Our target is the bacteriophage CI repressor N-terminal domain-containing protein from Desulfovibrio.

Target sequence: MSVSLLSDFAAAMERIRAVTGCGTQRELGRFLGINQSAISDAKRRGTIPAEWLLTLLRGKGINPDWILTGKGARCLRPAEPAEAAFQTVSVTDISPPE

Starting minibinder: SPEAERERRLLLRQILYFIRAVRRRLEEARRASERARRRALRLKREAVEYFRRYAGPYGLDEAIDELERV

Here is the predicted structure of the unmutated complex.
Amino acid sequence: MSVSLLSDFAAAMERIRAVTGCGTQRELGRFLGINQSAISDAKRRGTIPAEWLLTLLRGKGINPDWILTGKGARCLRPAEPAEAAFQTVSVTDISPPE
Amino acid sequence: SPEAERERRLLLRQILYFIRAVRRRLEEARRASERARRRALRLKREAVEYFRRYAGPYGLDEAIDELERV
């Protein structure tokens, strides 16, 4: 097992933060319905609990495999429920400023 | 249809993940505490409930039954 400072756990946590919008352990705990000690325990063990994955799957349709590995089917819901497919001309009409 | 088969495969992989996760948690609970055991059983119940509703129409009842038997 690599002794790298656990890029797998840190990367998975970043993906969880991205899909939940939670920037702090307190916010994440509120979102997942758990206390901060449970988050601290997961961090110390370097393992994402299956309960968190089920919560994200049930609530947001996020694929557990994608959270854990960053690969495969990801969030199966569009970034916007219907609007992303509906409006795509946001800034494609203009080149980047630079 | 190809999309239904793709969905079925994804759901099956998710169910297999939770089978392994629940089994691992129950093995850990044997060494830990009754509270840990109750948490593992709750995880199983909630996952079974989700997959019966969502994956049952894809013909995955045997896999869901396996999860429930863990």
């Amino acid at each position: 097992m690599s002794v790298s400072l656990l890029s797998d756990f840190a990367a998975a946590m970043e993906r969880i933060r991205a899909v939940t919008g939670c920037g702090t352990q307190r916010e994440l705990g509120r979102f997942l319905g758990i206390n901060q000690s449970a988050i601290s325990d997961a961090k110390r063990r370097g393992t994402i609990p299956a309960e968190w994955l089920l919560t994200l799957l049930r609530g947001k349709g996020i694929n557990p495999d994608w959270i854990l590995t960053g690969k495969g089917a990801r969030c199966l819901r569009p970034a916007e429920p219907a609007e992303a497919a509906f409006q795509t001309v946001s800034v494609t009409d203009i080149s980047p400023p630079e | 249809s190809p999309e239904a088969e793709r969905e079925r495969r994804l759901l099956l992989r998710q169910i297999l993940y939770f089978i392994r996760a629940v089994r691992r948690r129950l093995e850990e609970a044997r060494r830990a505490s009754e509270r840990a055991r109750r948490r593992a059983l709750r995880l199983k119940r909630e996952a079974v409930e989700y997959f019966r509703r969502y994956a049952g129409p894809y013909g995955l009842d045997e896999a869901i039954d396996e999860l429930e038997r863990v």

Every structure and binding effect we discuss is predicted by computation rather than measured in a laboratory.

## Mutant 1: position 47

We begin with threonine in place of Ala47, on the binder's second helix, and predicted binding is about the same. Alanine rests against the target's Leu54, whereas threonine only grazes it. The binder also shifts, bringing its Leu10 against the target's Leu76, so one contact may make up for another. The starting design remains the current lead.

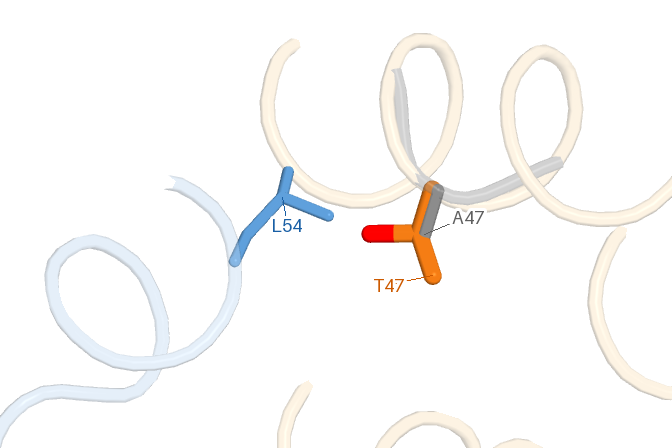
Threonine (orange, the new side chain) in place of Ala47 (gray, the old one), with the target's Leu54 in blue. Here and below, any dashes link polar atoms that lie close in one sampled model; the description keeps to bonds found in a majority of the models.

## Mutant 2: positions 17 and 18

On the binder's first helix, glutamine in place of Tyr17 and leucine in place of Phe18 are predicted to impair binding severely. Tyr17 ordinarily lies against the target's Ala50, Leu53 and Leu68, and Phe18 against its Ala50 and Leu54. The mutant has no reliable binding pose. This hydrophobic patch probably needs the broad aromatic rings, though we cannot divide the blame.

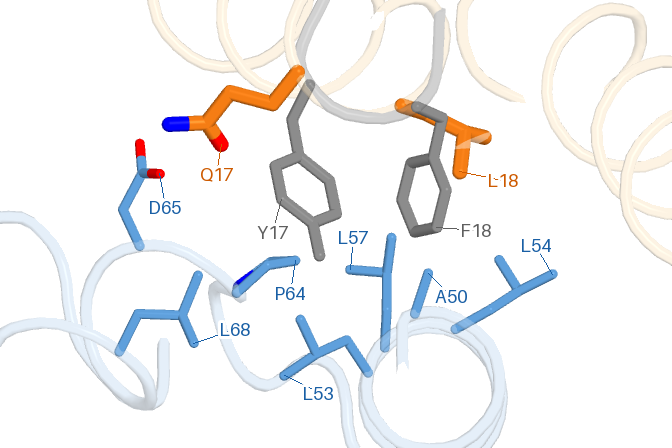
Glutamine in place of Tyr17 and leucine in place of Phe18, with target residues including Ala50, Leu53, Leu54 and Leu68.

## Mutant 3: positions 47 and 50

With methionine in place of the binder's Ala47 and arginine in place of its Tyr50, predicted binding is greatly impaired. In the current lead, the alanine meets the target's Leu54 and the tyrosine its Leu57 and Arg58. The new complex is too uncertain to read, but methionine may crowd the leucine, and arginine may repel Arg58.

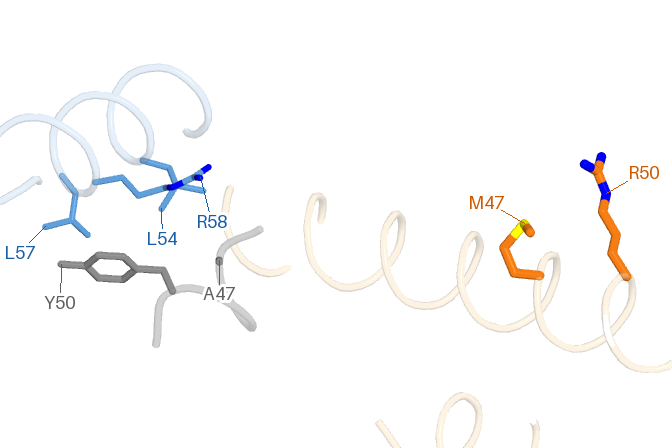
Methionine in place of Ala47 and arginine in place of Tyr50, with the target's Leu54, Leu57 and Arg58.

## Mutant 4: positions 43 and 50

Staying on the binder's second helix, we have tyrosine in place of Leu43 and tryptophan in place of Tyr50. The pair is predicted to impair binding sharply. Leu43 normally nestles among the target's Ala50, Glu51 and Leu54. Both replacements add bulk and may not fit, but we have no trustworthy pose to check.

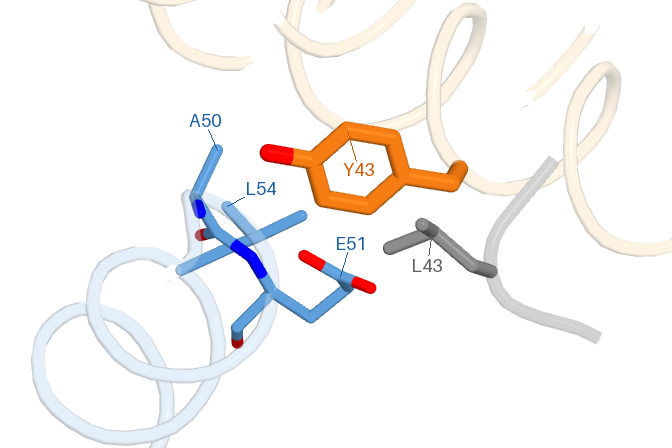
Tyrosine in place of Leu43, with the target's Ala50, Glu51 and Leu54.

## Mutant 5: positions 17 and 43

Now the binder carries tryptophan in place of Tyr17 and glutamine in place of Leu43, and the prediction is heavily impaired binding. Both original residues touch the target's Ala50 and nearby leucine surface, and the mutant cannot be placed with confidence. An oversized ring, a polar amide on a greasy patch, or both could be responsible.

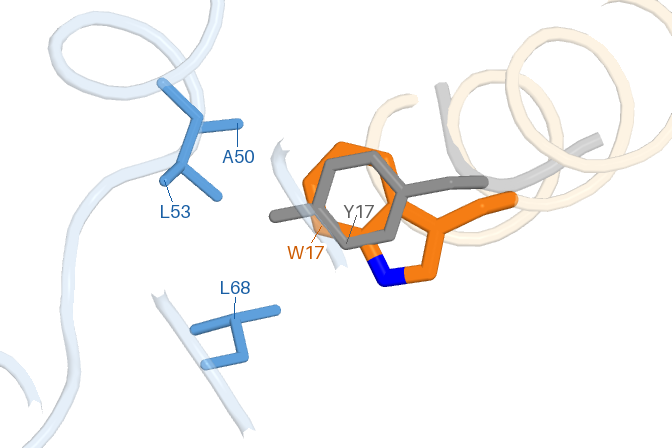
Tryptophan in place of Tyr17, with the target's Ala50, Leu53 and Leu68.

## Mutant 6: position 18

What about isoleucine in place of the binder's Phe18? This mutation alone is predicted to impair binding drastically. The ring's fit against the target's Ala50 and Leu54 gives way to no dependable pose at all. Being hydrophobic is apparently not enough: a shorter, branched side chain may lack the reach and flat face of phenylalanine.

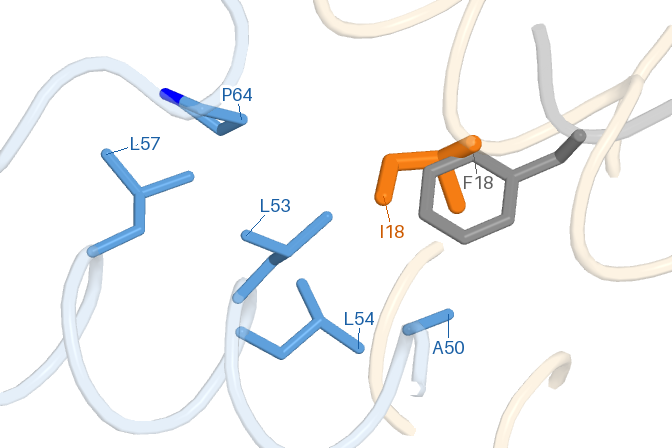
Isoleucine in place of Phe18, with target residues including Ala50, Leu53 and Leu54.

## Mutant 7: position 21

A turn further along the binder's first helix, leucine in place of Ala21 is predicted to impair binding greatly. Alanine just brushes the target's Ala50, and with leucine no credible arrangement emerges. A light contact can look like room to grow, but here it probably marks a narrow gap.

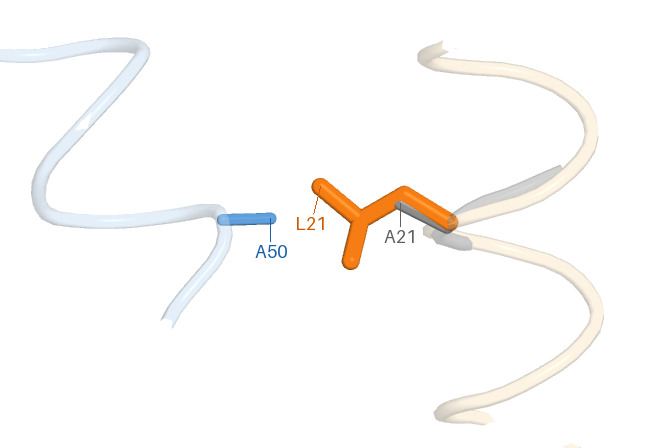
Leucine in place of Ala21, with the target's Ala50.

## Mutant 8: positions 10 and 70

Arginine in place of the binder's Leu10, with isoleucine in place of its Val70, leaves predicted binding essentially unchanged. On the first helix, leucine touches the target's Ala73, while arginine lies against its Leu76, perhaps an even trade. The binder's last residue makes no lasting contact in either form. We keep the starting design.

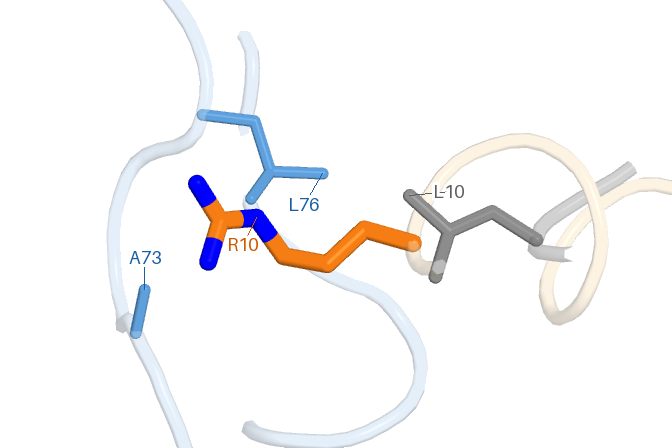
Arginine in place of Leu10, with the target's Ala73 and Leu76.

## Mutant 9: position 25

Next comes methionine in place of Arg25, on the binder's first helix, which is predicted to improve binding. Arginine forms a salt bridge with the target's Glu51, a residue that methionine hardly reaches. But the binder repositions: its Arg39 takes over the bridge, and its Leu11 meets the target's Leu76. The benefit may therefore come from the rearrangement more than from methionine's own contact. This mutant becomes the current lead.

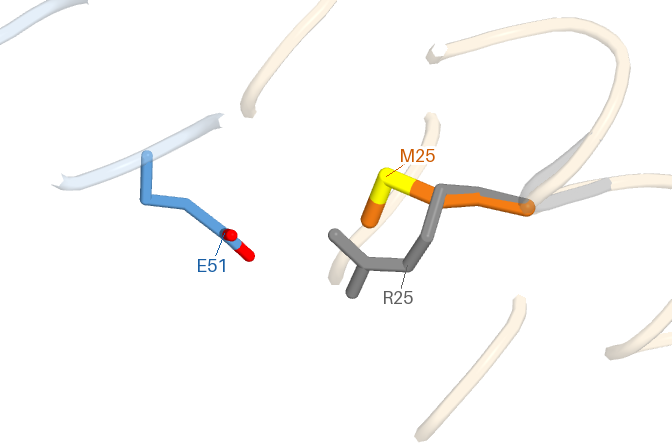
Methionine in place of Arg25, with the target's Glu51.

## Mutant 10: positions 33 and 65

Here we have glycine in place of Ser33, in a binder loop, and glutamate in place of Asp65, on the binder's third helix. Together they are predicted to improve binding substantially. Neither position steadily touches the target before or after, so their contacts do not explain the gain. The pose does move, possibly because the helices settle differently. Both mutations join the current lead.

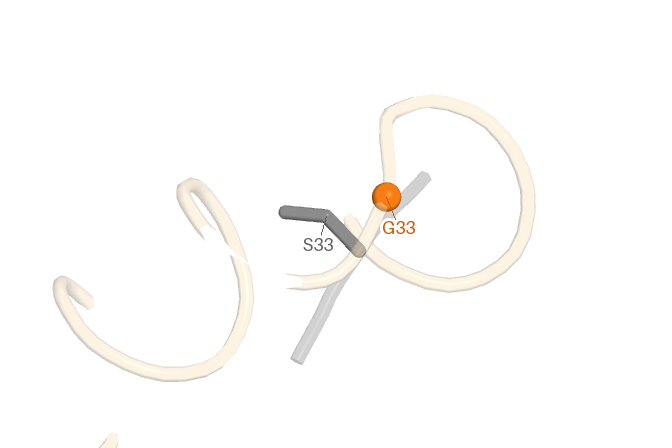
Glycine in place of Ser33, with no target residue near enough to show.

## Mutant 11: positions 3 and 18

For lysine in place of the binder's Glu3 and proline in place of its Phe18, we get severely impaired predicted binding. Glu3 has no stable target contact, while Phe18 by now covers the target's Ala50, Leu53 and Leu54. No reliable pose remains. Proline is the likelier culprit, since it removes the ring and tends to break helices.

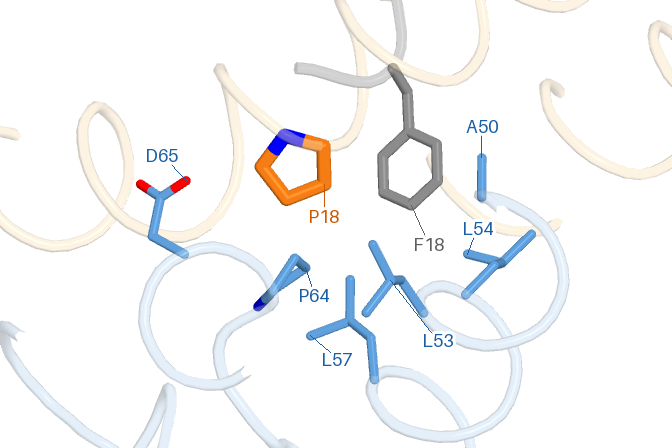
Proline in place of Phe18, with target residues including Ala50, Leu53 and Leu54.

## Mutant 12: positions 14 and 51

Methionine in place of Gln14 and tryptophan in place of Phe51, on the binder's first and second helices, are predicted to impair binding strongly. Glutamine hydrogen-bonds to the target's Asn63 and touches its Pro64 and Leu76. Methionine loses that bond and lies against the target's Pro64 and Asp65. Tryptophan keeps phenylalanine's contact with the target's Leu57 and adds Leu76, but the pose shifts and the binder's Phe18 leaves the target's Leu53. The extra bulk may be disturbing the central fit.

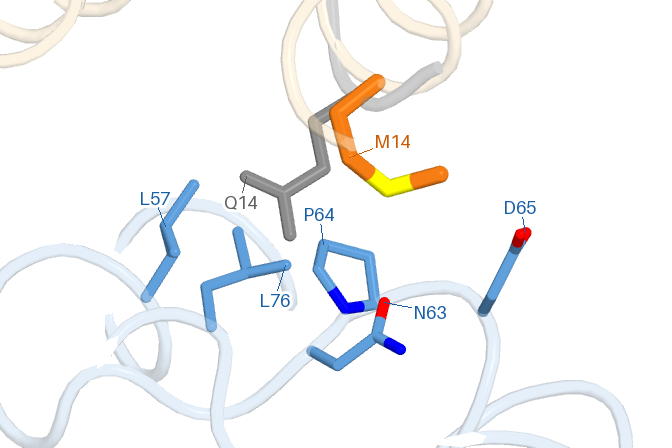
Methionine in place of Gln14, with target residues including Asn63, Pro64, Asp65 and Leu76.

## Mutant 13: positions 21 and 54

Give the binder histidine in place of Ala21 and glutamate in place of Tyr54, and predicted binding is greatly impaired. Histidine makes fuller contact with the target's Ala50, and glutamate forms a salt bridge with its Arg77, which tyrosine only skims from the second helix. These apparent gains do not explain the result. Crowding at position 21 would fit with the earlier leucine mutant, but this pair does not isolate it.

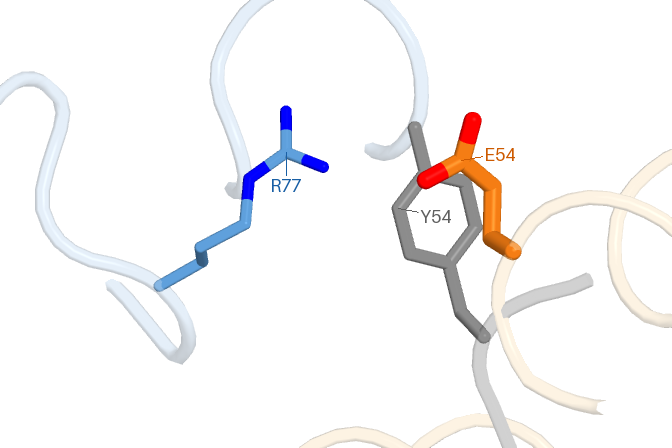
Glutamate in place of Tyr54, with the target's Arg77.

## Mutant 14: position 14

Phenylalanine in place of the binder's Gln14 is predicted to impair binding by a wide margin. The ring spreads over the target's Asn63, Pro64, Asp65 and Leu76, and glutamine's hydrogen bond to Asn63 disappears. It may be too large for this site, or cover polar groups without offering them a partner.

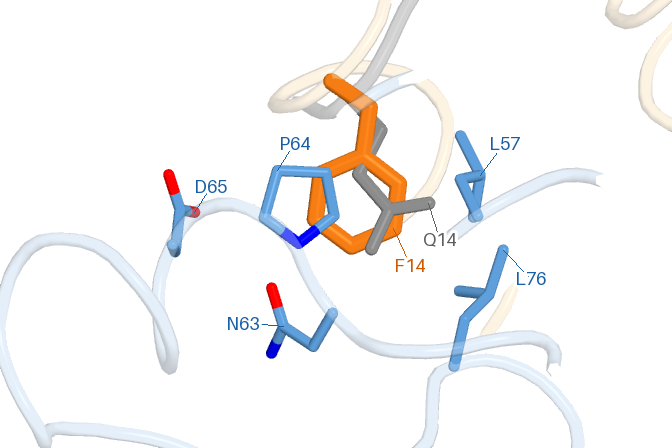
Phenylalanine in place of Gln14, with target residues including Asn63, Pro64, Asp65 and Leu76.

## Mutant 15: positions 11 and 14

On the binder's first helix, take tyrosine in place of Leu11 and valine in place of Gln14. The combination is predicted to improve binding. Tyrosine keeps leucine's contact with the target's Leu76, and also lies against its Arg77 and hydrogen-bonds to that residue's backbone. Valine touches only the target's Pro64, so the bond to Asn63 appears dispensable, and size may better explain the earlier losses at position 14.

As the pose adjusts, the binder's Glu7 also meets Arg77 and bonds to its backbone, while the binder's Tyr54 and the target's Ala79 form a hydrogen bond between their backbones. We cannot credit either mutation alone, and both enter the current lead.

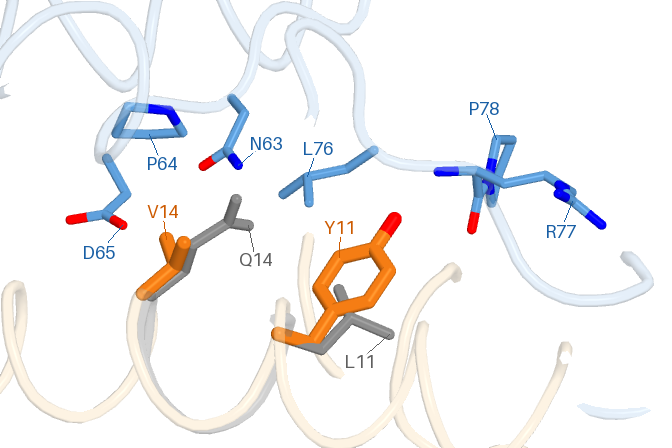
Tyrosine in place of Leu11 and valine in place of Gln14, with target residues including Pro64, Leu76 and Arg77.

## Mutant 16: positions 11 and 47

With phenylalanine in place of the binder's Tyr11 and glutamine in place of its Ala47, binding is predicted to be severely impaired. There is no convincing pose, so we reason from the old contacts. Phenylalanine lacks the hydroxyl that presumably bonds to the backbone of the target's Arg77, and glutamine puts a long polar side chain where alanine meets the target's Leu54. Either could matter, and neither is kept.

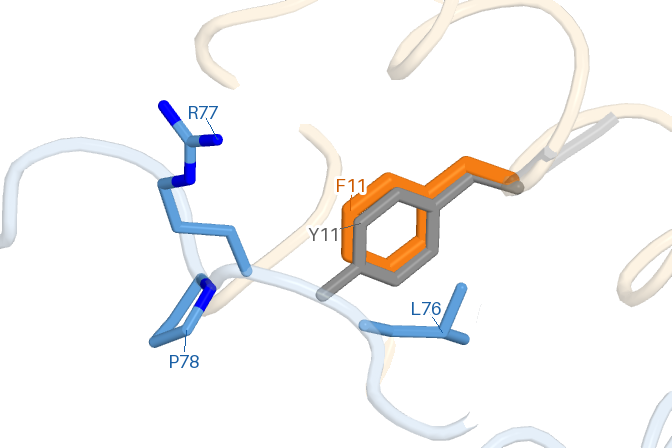
Phenylalanine in place of Tyr11, with the target's Leu76, Arg77 and Pro78.

## What this target wants

The best design overall is mutant 15, predicted to bind far better than the start. It carries tyrosine in place of Leu11, valine in place of Gln14, methionine in place of Arg25, glycine in place of Ser33 and glutamate in place of Asp65.

Its sequence: SPEAERERRLYLRVILYFIRAVRRMLEEARRAGERARRRALRLKREAVEYFRRYAGPYGLDEAIEELERV

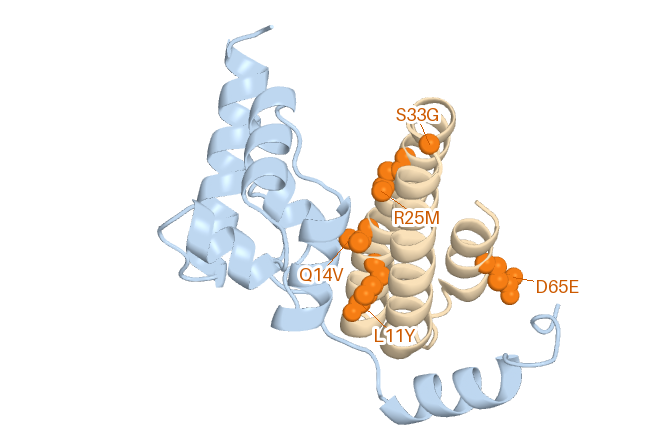
The final complex, with the target pale blue, the binder pale orange and the side chains that differ from the start as orange spheres.

The predictions favor a closely fitted hydrophobic center. The binder's aromatic Tyr17 and Phe18 cover the target's Ala50, Leu53, Leu54 and Leu68. From the binder's second helix, aliphatic Leu43 and small Ala47 meet the target's Leu54, while the rings of Tyr50 and Phe51 meet its Leu57. Around this center, complementary charges pair the binder's Arg13, Arg39 and Glu46 with the target's Asp65, Glu51 and Arg58, respectively.

They also favor engaging the target's loop from Leu76 to Ala79, where the binder's Glu7, Tyr11, Tyr54 and Tyr58 hydrogen-bond to the backbone. Tyrosine at binder position 11 is favored together with compact valine at 14, methionine is preferred to arginine at 25, and Gly33 and Glu65 help as a pair for reasons the contacts leave open.

What the predictions discourage is losing the ring at binder position 18, enlarging Ala21, or putting a bulky residue at 14. Replacing Tyr17, Leu43 or Tyr50, or placing a long side chain at 47, also looks risky, though that evidence comes only from paired mutations.